User: The target is the acetolactate synthase 3 regulatory subunit from Planctomycetota, or possibly one domain of it: MKIQQLSVFLENKPGQMAAVFDILGKSSVNIITMSTADTEQFGILRIITPEWEKAKTVLEKGQFVVNLTPVIAIQVPHKPGGLSSILALFQNQGINIEYMYAFPCAHTTEAVLIARFEDPCNVADVINATSDFKILSEADVFKEKKSCEIQS

The starting design is a 70-residue minibinder: GPEAVDAAAQQFKDLLDTLDENSPDFLSAAIDKFDQLLAELGSSEDNRDFIRLLRNSGHVKAAEFVRRIT

Co-folded model of the target and the binder:
């Protein structure tokens, strides 16, 4: 179960990120979370939003290069040791993470880990075998910005 | 301009065709060349066109590189 991430190419020059958020704001695009990665000459702005289809359209109209990148959202305990536990699980299973970033859930002791895997084939089976971690659907992440609590 | 973008894209495709995909140095060598070509193009418009050209390329390795770095 994967969700769509926007990956926006930024040039290494002032004002690029501000222009992206100005375009998104004018189009009423809600941003759940974001992350950046940079080299010397360019950067990648990674955005999670329920309005990813509209966001892609308006950013491309603004001449930005935009890709859709499938990623996995995982609910993790937001406490000391929570991230090290899931990383240890992945290491023991031989699962390589290309990158990750996280955001907290309001009104809970959980956080959401957004991750891209080199080979996602068995990630769901590994996570579903645990009691502490849960793969989140688009509905869990996108539907509305409220508590990240997952109803059983 | 378009001629510079086409030349950069061809240089990048040629490099990817010479690299051993199984080498531990493959990704770092590809990224170094990609950054070099962006610096040589030097303009926002050309850099964006270069990336779009590689992404939409019929050259499988170039399109895969763009996917891999996002």
């Amino acid at each position: 179960m994967k969700i769509q991430q926007l990956s926006v190419f930024l040039e290494n020059k002032p004002g690029q990120m501000a222009a992206v958020f100005d375009i998104l704001g004018k189009s009423s695009v809600n941003i759940i979370t974001m992350s950046t990665a940079d080299t010397e000459q360019f950067g990648i702005l990674r955005i999670i939003t329920p309005e990813w289809e509209k966001a892609k359209t308006v950013l491309e109209k603004g001449q930005f290069v935009v890709n859709l990148t499938p990623v996995i959202a995982i609910q993790v305990p937001h406490k000391p040791g929570g991230l090290s536990s899931i990383l240890a699980l992945f290491q023991n299973q031989g699962i390589n993470i290309e990158y990750m970033y996280a955001f907290p859930c309001a009104h809970t002791t959980e956080a959401v880990l957004i991750a891209r895997f080199e080979d996602p084939c068995n990630v769901a089976d590994v996570i579903n075998a645990t009691s502490d971690f849960k793969i989140l659907s688009e509905a869990d992440v996108f539907k509305e910005k409220k508590s990240c609590e997952i109803q059983s | 301009g378009p001629e510079a973008v086409d030349a950069a894209a061809q240089q990048f495709k040629d490099l990817l065709d010479t690299l051993d995909e199984n080498s531990p140095d493959f990704l770092s060598a590809a990224i170094d060349k990609f950054d070099q070509l962006l610096a040589e193009l030097g303009s926002s418009e050309d850099n964006r066109d270069f990336i779009r050209l590689l992404r939409n390329s019929g050259h499988v390795k170039a399109a895969e590189f763009v996917r891999r770095i996002t």

Where do they meet?

Reply: Mostly along the target's strands, including F9, F42, V65 and N67, and at neighbouring loops. The binder uses helices 2, 3 and 4 and its last residue, T70. All structures and binding outcomes here are computed, not measured.

User: Is it correct to say that L38N outperforms the starting design?

Reply: No, it is predicted to bind far worse. L38, in binder helix 2, rests against target Q41 and F42. With asparagine, the binder cannot be placed reliably, perhaps because a polar amide is a poor partner for the F42 ring.

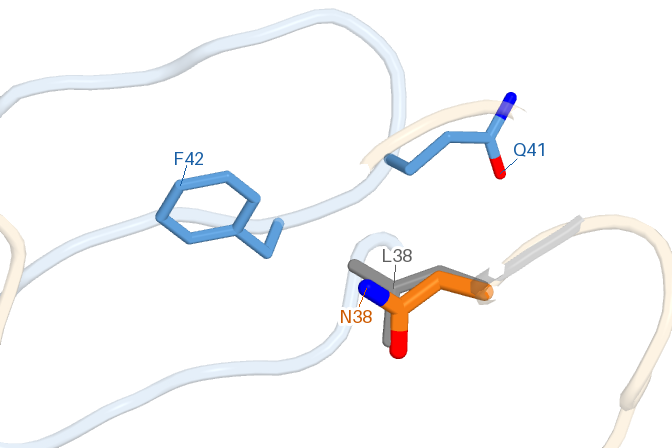
L38N laid onto the earlier pose near target Q41 and F42, with the old side chain gray, the new one orange and target residues blue. Only one of the repeated predictions is pictured each time, with dashes for its possible hydrogen bonds; a bond that most other predictions lack is treated as absent in the text.

User: If R55M were made, would binding suffer?

Reply: No, predicted binding improves greatly, making this the current lead. R55, in helix 3, hydrogen-bonds to target N67 and the V66 backbone. Methionine instead lies against V65 and N67, suggesting that this patch prefers a flexible nonpolar chain. Binder R67 and R68 also gain salt bridges to target E98, which may contribute.

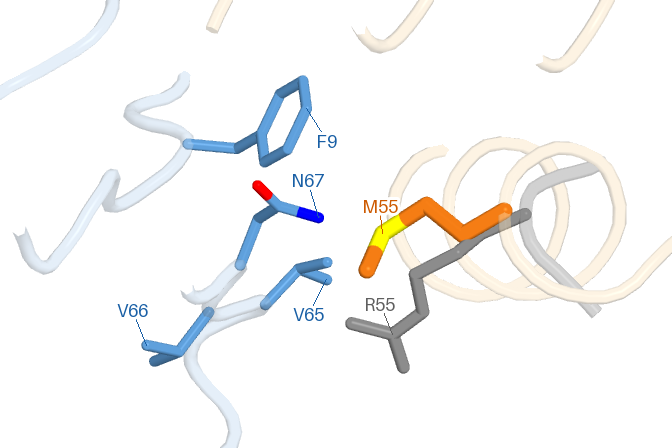
R55M with target F9, V65, V66 and N67.

User: Does binding rise after N47K+M55R+R67K?

Reply: No, the prediction falls. In helix 3, K47 leans on target E11, which N47 only grazes, and R55 recovers its old hydrogen bonds. In helix 4, K67 keeps the backbone bond to target R116 but loses the E98 salt bridge. Undoing R55M probably hurts, though the three effects are not separated.

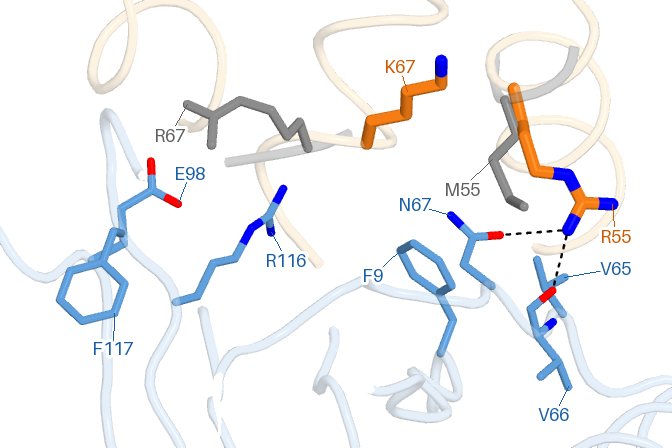
M55R and R67K with target V65, N67, E98 and R116.

User: What does D35F do to binding?

Reply: It severely impairs predicted binding. D35, in helix 2, hydrogen-bonds to target T39 and touches Q41. Phenylalanine gives up that bond and spreads across T39, Q41 and F42, while binder L38 loses hold of Q41 and F42. The ring seems to displace a useful neighbour.

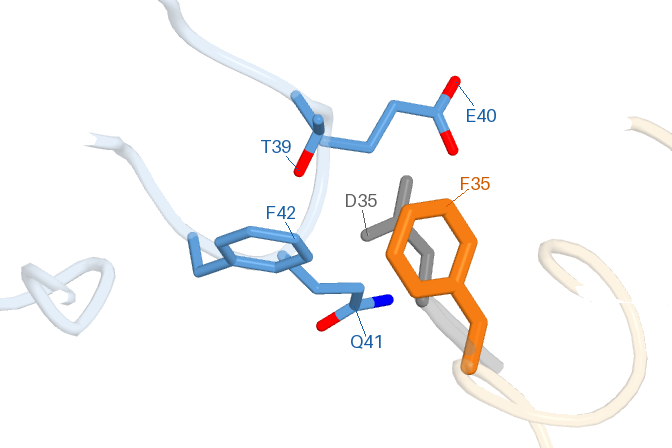
D35F with target T39, E40, Q41 and F42.

User: Up, down or flat: how does T70L affect binding?

Reply: Down, in the prediction. The binder's terminal T70 nestles against target S7, F9 and N67, with backbone hydrogen bonds to Q5, S7, R46 and Y99. Leucine touches I44 and N67, but loses F9 and the bonds to Q5 and Y99. Its bulk may unseat the chain end.

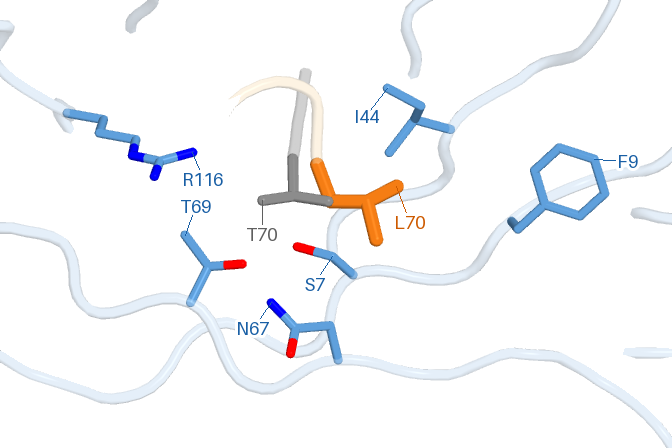
T70L with target S7, F9, I44 and N67.

User: Is the T70V variant going to bind worse?

Reply: Yes, it is predicted to be far worse, and no dependable bound structure emerges. Valine is about threonine's size, with a methyl replacing the hydroxyl. Polarity may therefore matter too, though the current lead shows no hydrogen bond from that hydroxyl to the target.

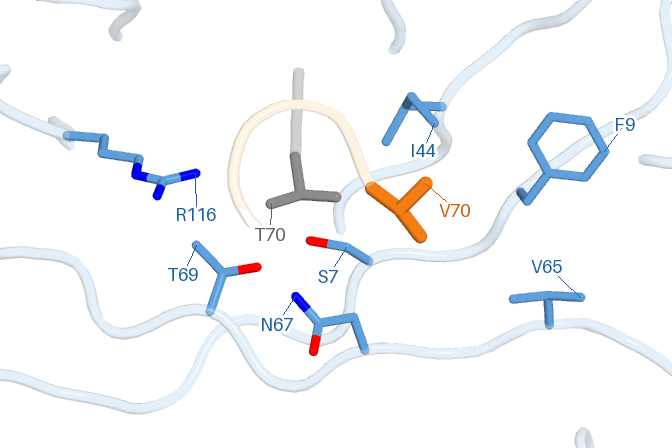
T70V with target S7, F9, I44 and N67.

User: Does A39K+S44F+R67P outperform the current lead?

Reply: No, it is predicted to underperform badly. In helix 2, K39 gains a salt bridge to target E40, where alanine only brushes Q41. In helix 3, F44 trades serine's hydrogen bonds to target E11 and K13 for simple contact with E11. P67 loses the E98 salt bridge and may strain helix 4. No single substitution can be blamed.

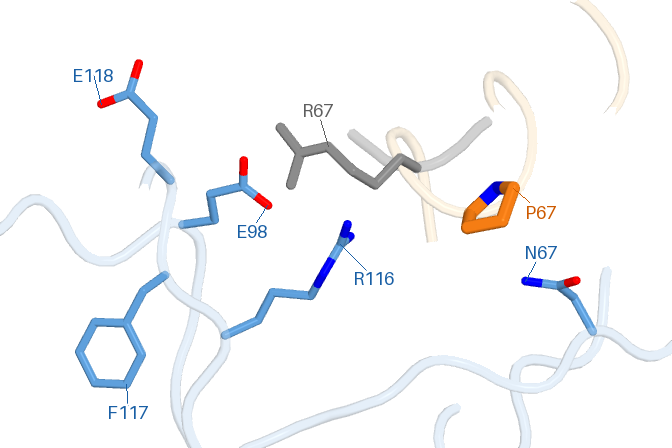
R67P with target N67, E98 and R116.

User: Would binding suffer with F34Y+D35E+R68F?

Reply: Yes, predicted binding suffers heavily, and the binder's position becomes uncertain. Y34 adds a hydroxyl to the helix 2 ring that meets target F42, E35 lengthens an acid already near target E40, and F68 cannot form arginine's salt bridge to E98. Any of these could be responsible.

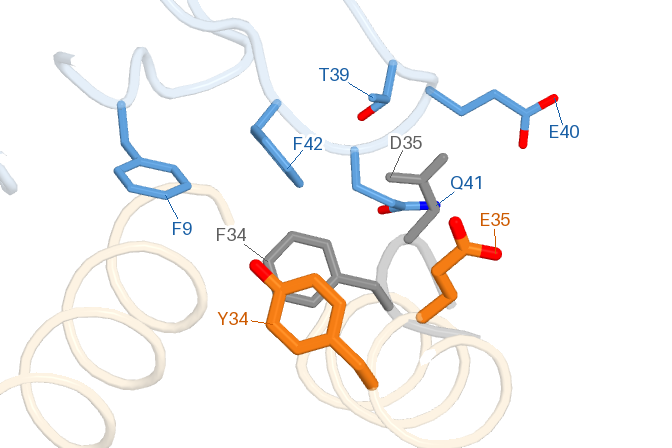
D35E and F34Y with target T39, E40, Q41 and F42.

User: Determine whether binding rises after D35N+R67E+I69F.

Reply: No, it is predicted to fall steeply, again without a reliable complex. N35 removes a charge, E67 puts an acid where arginine pairs with target E98, and F69 enlarges a helix 4 residue that fits against target F9 and F42. Repulsion and crowding are both plausible, but unresolved.

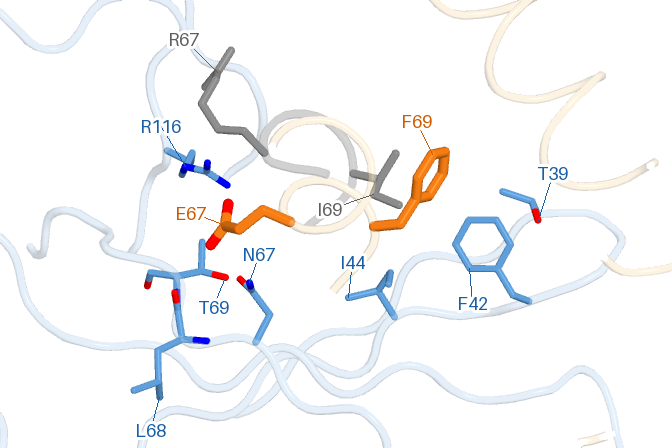
R67E and I69F laid onto the earlier pose, near target F42, I44, N67 and R116.

User: Explain what D35S+A39K+R52L does to binding.

Reply: It enhances predicted binding, and all three carry forward into the current lead. S35 still touches target Q41, losing the T39 hydrogen bond but also the like charge beside E40. K39, like alanine, just skims Q41. In helix 3, L52 stays against target V65 without arginine's bond to the Q63 backbone, while binder R48 gains a hydrogen bond to Q63. Less repulsion and a nonpolar partner for V65 could both help, but neither is isolated.

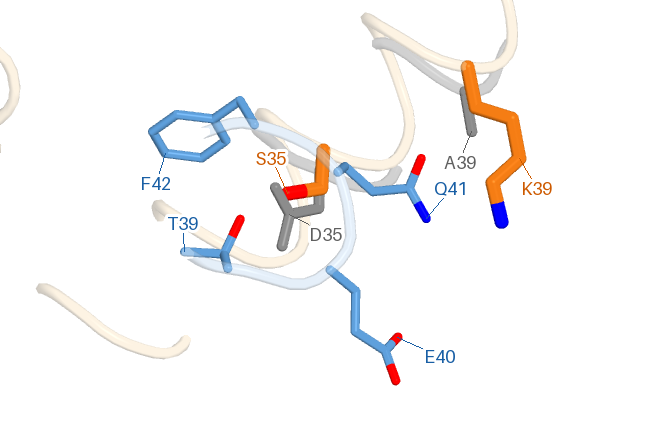
D35S and A39K with target T39, E40, Q41 and F42.

User: Up, down or flat for T70Q?

Reply: Sharply down, as modelled. Glutamine keeps threonine's backbone bonds and adds hydrogen bonds to target N67 and T69. However, it leaves F9, and binder I69 loses its backbone bond to target R46. Extra hydrogen bonds apparently cannot replace a compact fit.

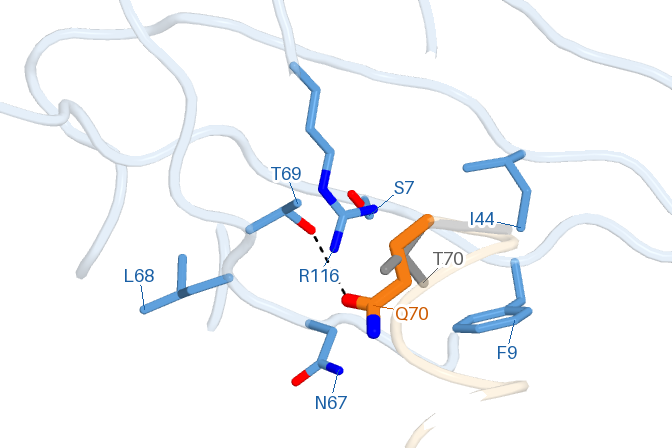
T70Q with target S7, F9, N67 and T69.

User: Will T70L bind worse when made in this newer lead?

Reply: Yes, far worse by prediction. Leucine again reaches target I44 while giving up F9 and the backbone bond to Q5. Binder I69 also leaves F9, M55 leaves V65, and R67 loses its E98 salt bridge, so the disturbance seems to spread.

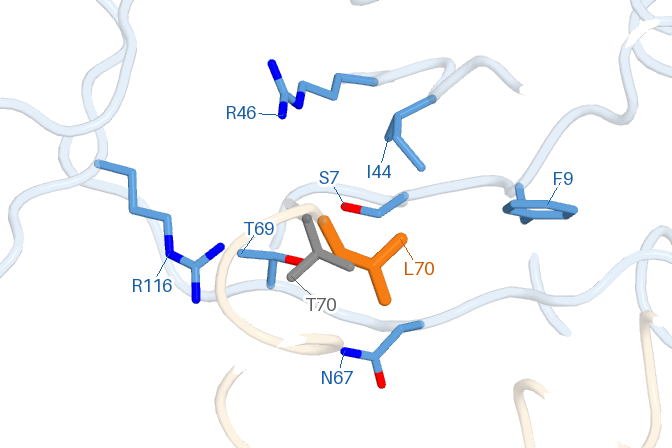
T70L with target S7, F9, I44, R46 and N67.

User: Is it correct that N22K+M55L+T70L beats the current lead?

Reply: No, it is expected to bind much more weakly. Binder position 22, in a loop, makes no lasting target contact with either residue. L55 keeps target N67 but loses V65, and L70 again trades F9 for I44. T70L alone causes a large drop, so the other two substitutions cannot be judged.

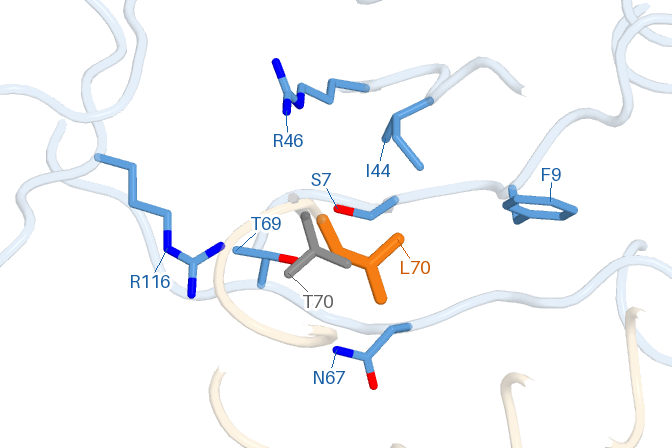
T70L in the triple variant, with target S7, F9, I44 and N67.

User: If A63D were made, would binding suffer?

Reply: No, predicted binding holds about steady, and the lead keeps alanine. Neither residue at this helix 4 position stays in touch with the target, which probably explains why the charge is tolerated.

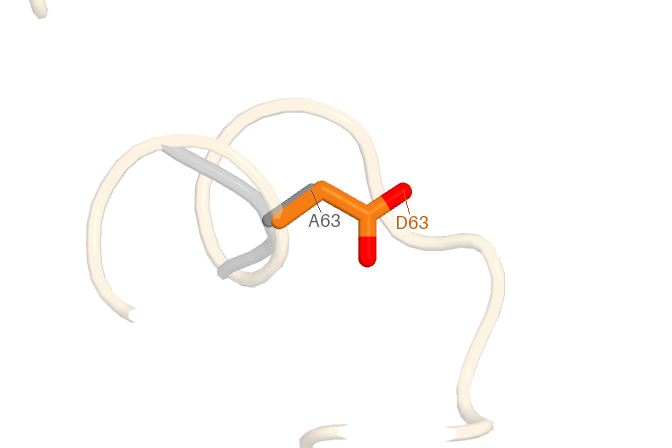
A63D, with no target residue close enough to be drawn.

User: Does binding rise after S44W?

Reply: No, it falls in the prediction. Tryptophan lies across target F9, L10 and E11, but sacrifices serine's hydrogen bonds to E11 and K13, as phenylalanine does. This charged edge appears to prefer a small polar partner.

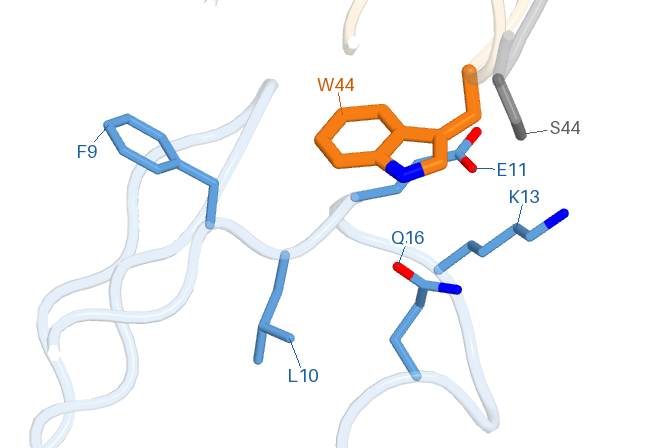
S44W with target F9, L10, E11 and K13.

User: What does F34P do to binding?

Reply: It greatly weakens predicted binding. Proline loses phenylalanine's contact with target F42, and binder S35 comes away from Q41. The missing ring and a distorted helix 2 are both likely costs.

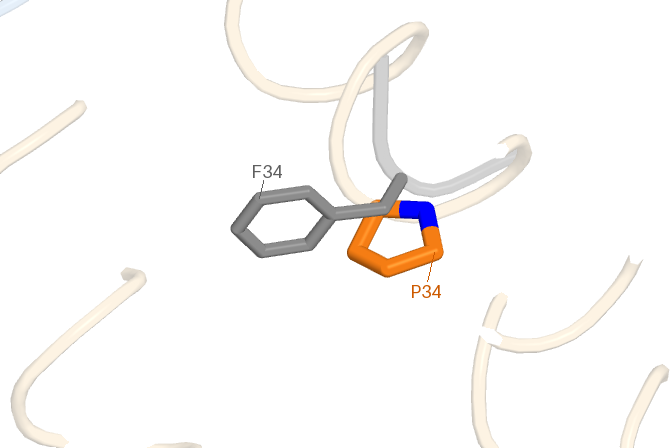
F34P with the old binder laid onto the new pose, and no target residue close enough to be drawn.

User: Which design is best overall?

Reply: The one carrying D35S+A39K+R52L+R55M, which has a confidently modelled interface and is predicted to bind far better than the start: GPEAVDAAAQQFKDLLDTLDENSPDFLSAAIDKFSQLLKELGSSEDNRDFILLLMNSGHVKAAEFVRRIT

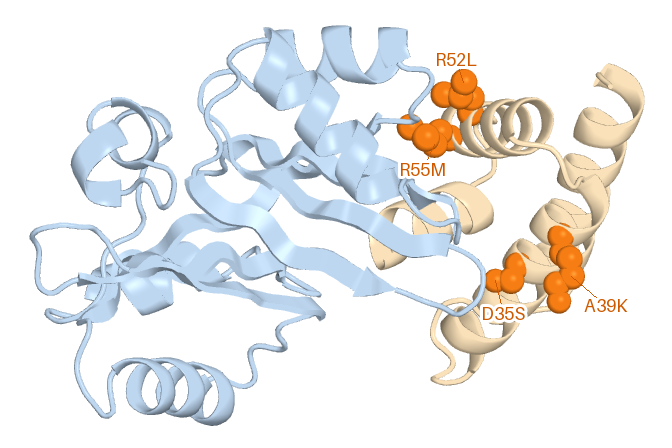
The final complex, with the target pale blue, the binder pale orange and side chains that differ from the start as orange spheres.

User: What does this target want from a binder?

Reply: The predictions favor nonpolar cover for target F9, F42 and V65, supplied by binder F34, L38, I51, L52, M55 and I69. Methionine in place of arginine at 55 is the clearest gain. They also favor threonine at 70, tucked against target F9 with its backbone bonded to Q5, S7, R46 and Y99, and serine at 44 for target E11 and K13. Arginines at 67 and 68 facing target E98, and serine at 35, look suitable, though that evidence comes from combined substitutions.

They disfavor large aromatics at binder positions 35 and 44, asparagine at 38, proline at 34, and leucine, valine or glutamine at 70. A new contact tends not to pay when it displaces an existing one.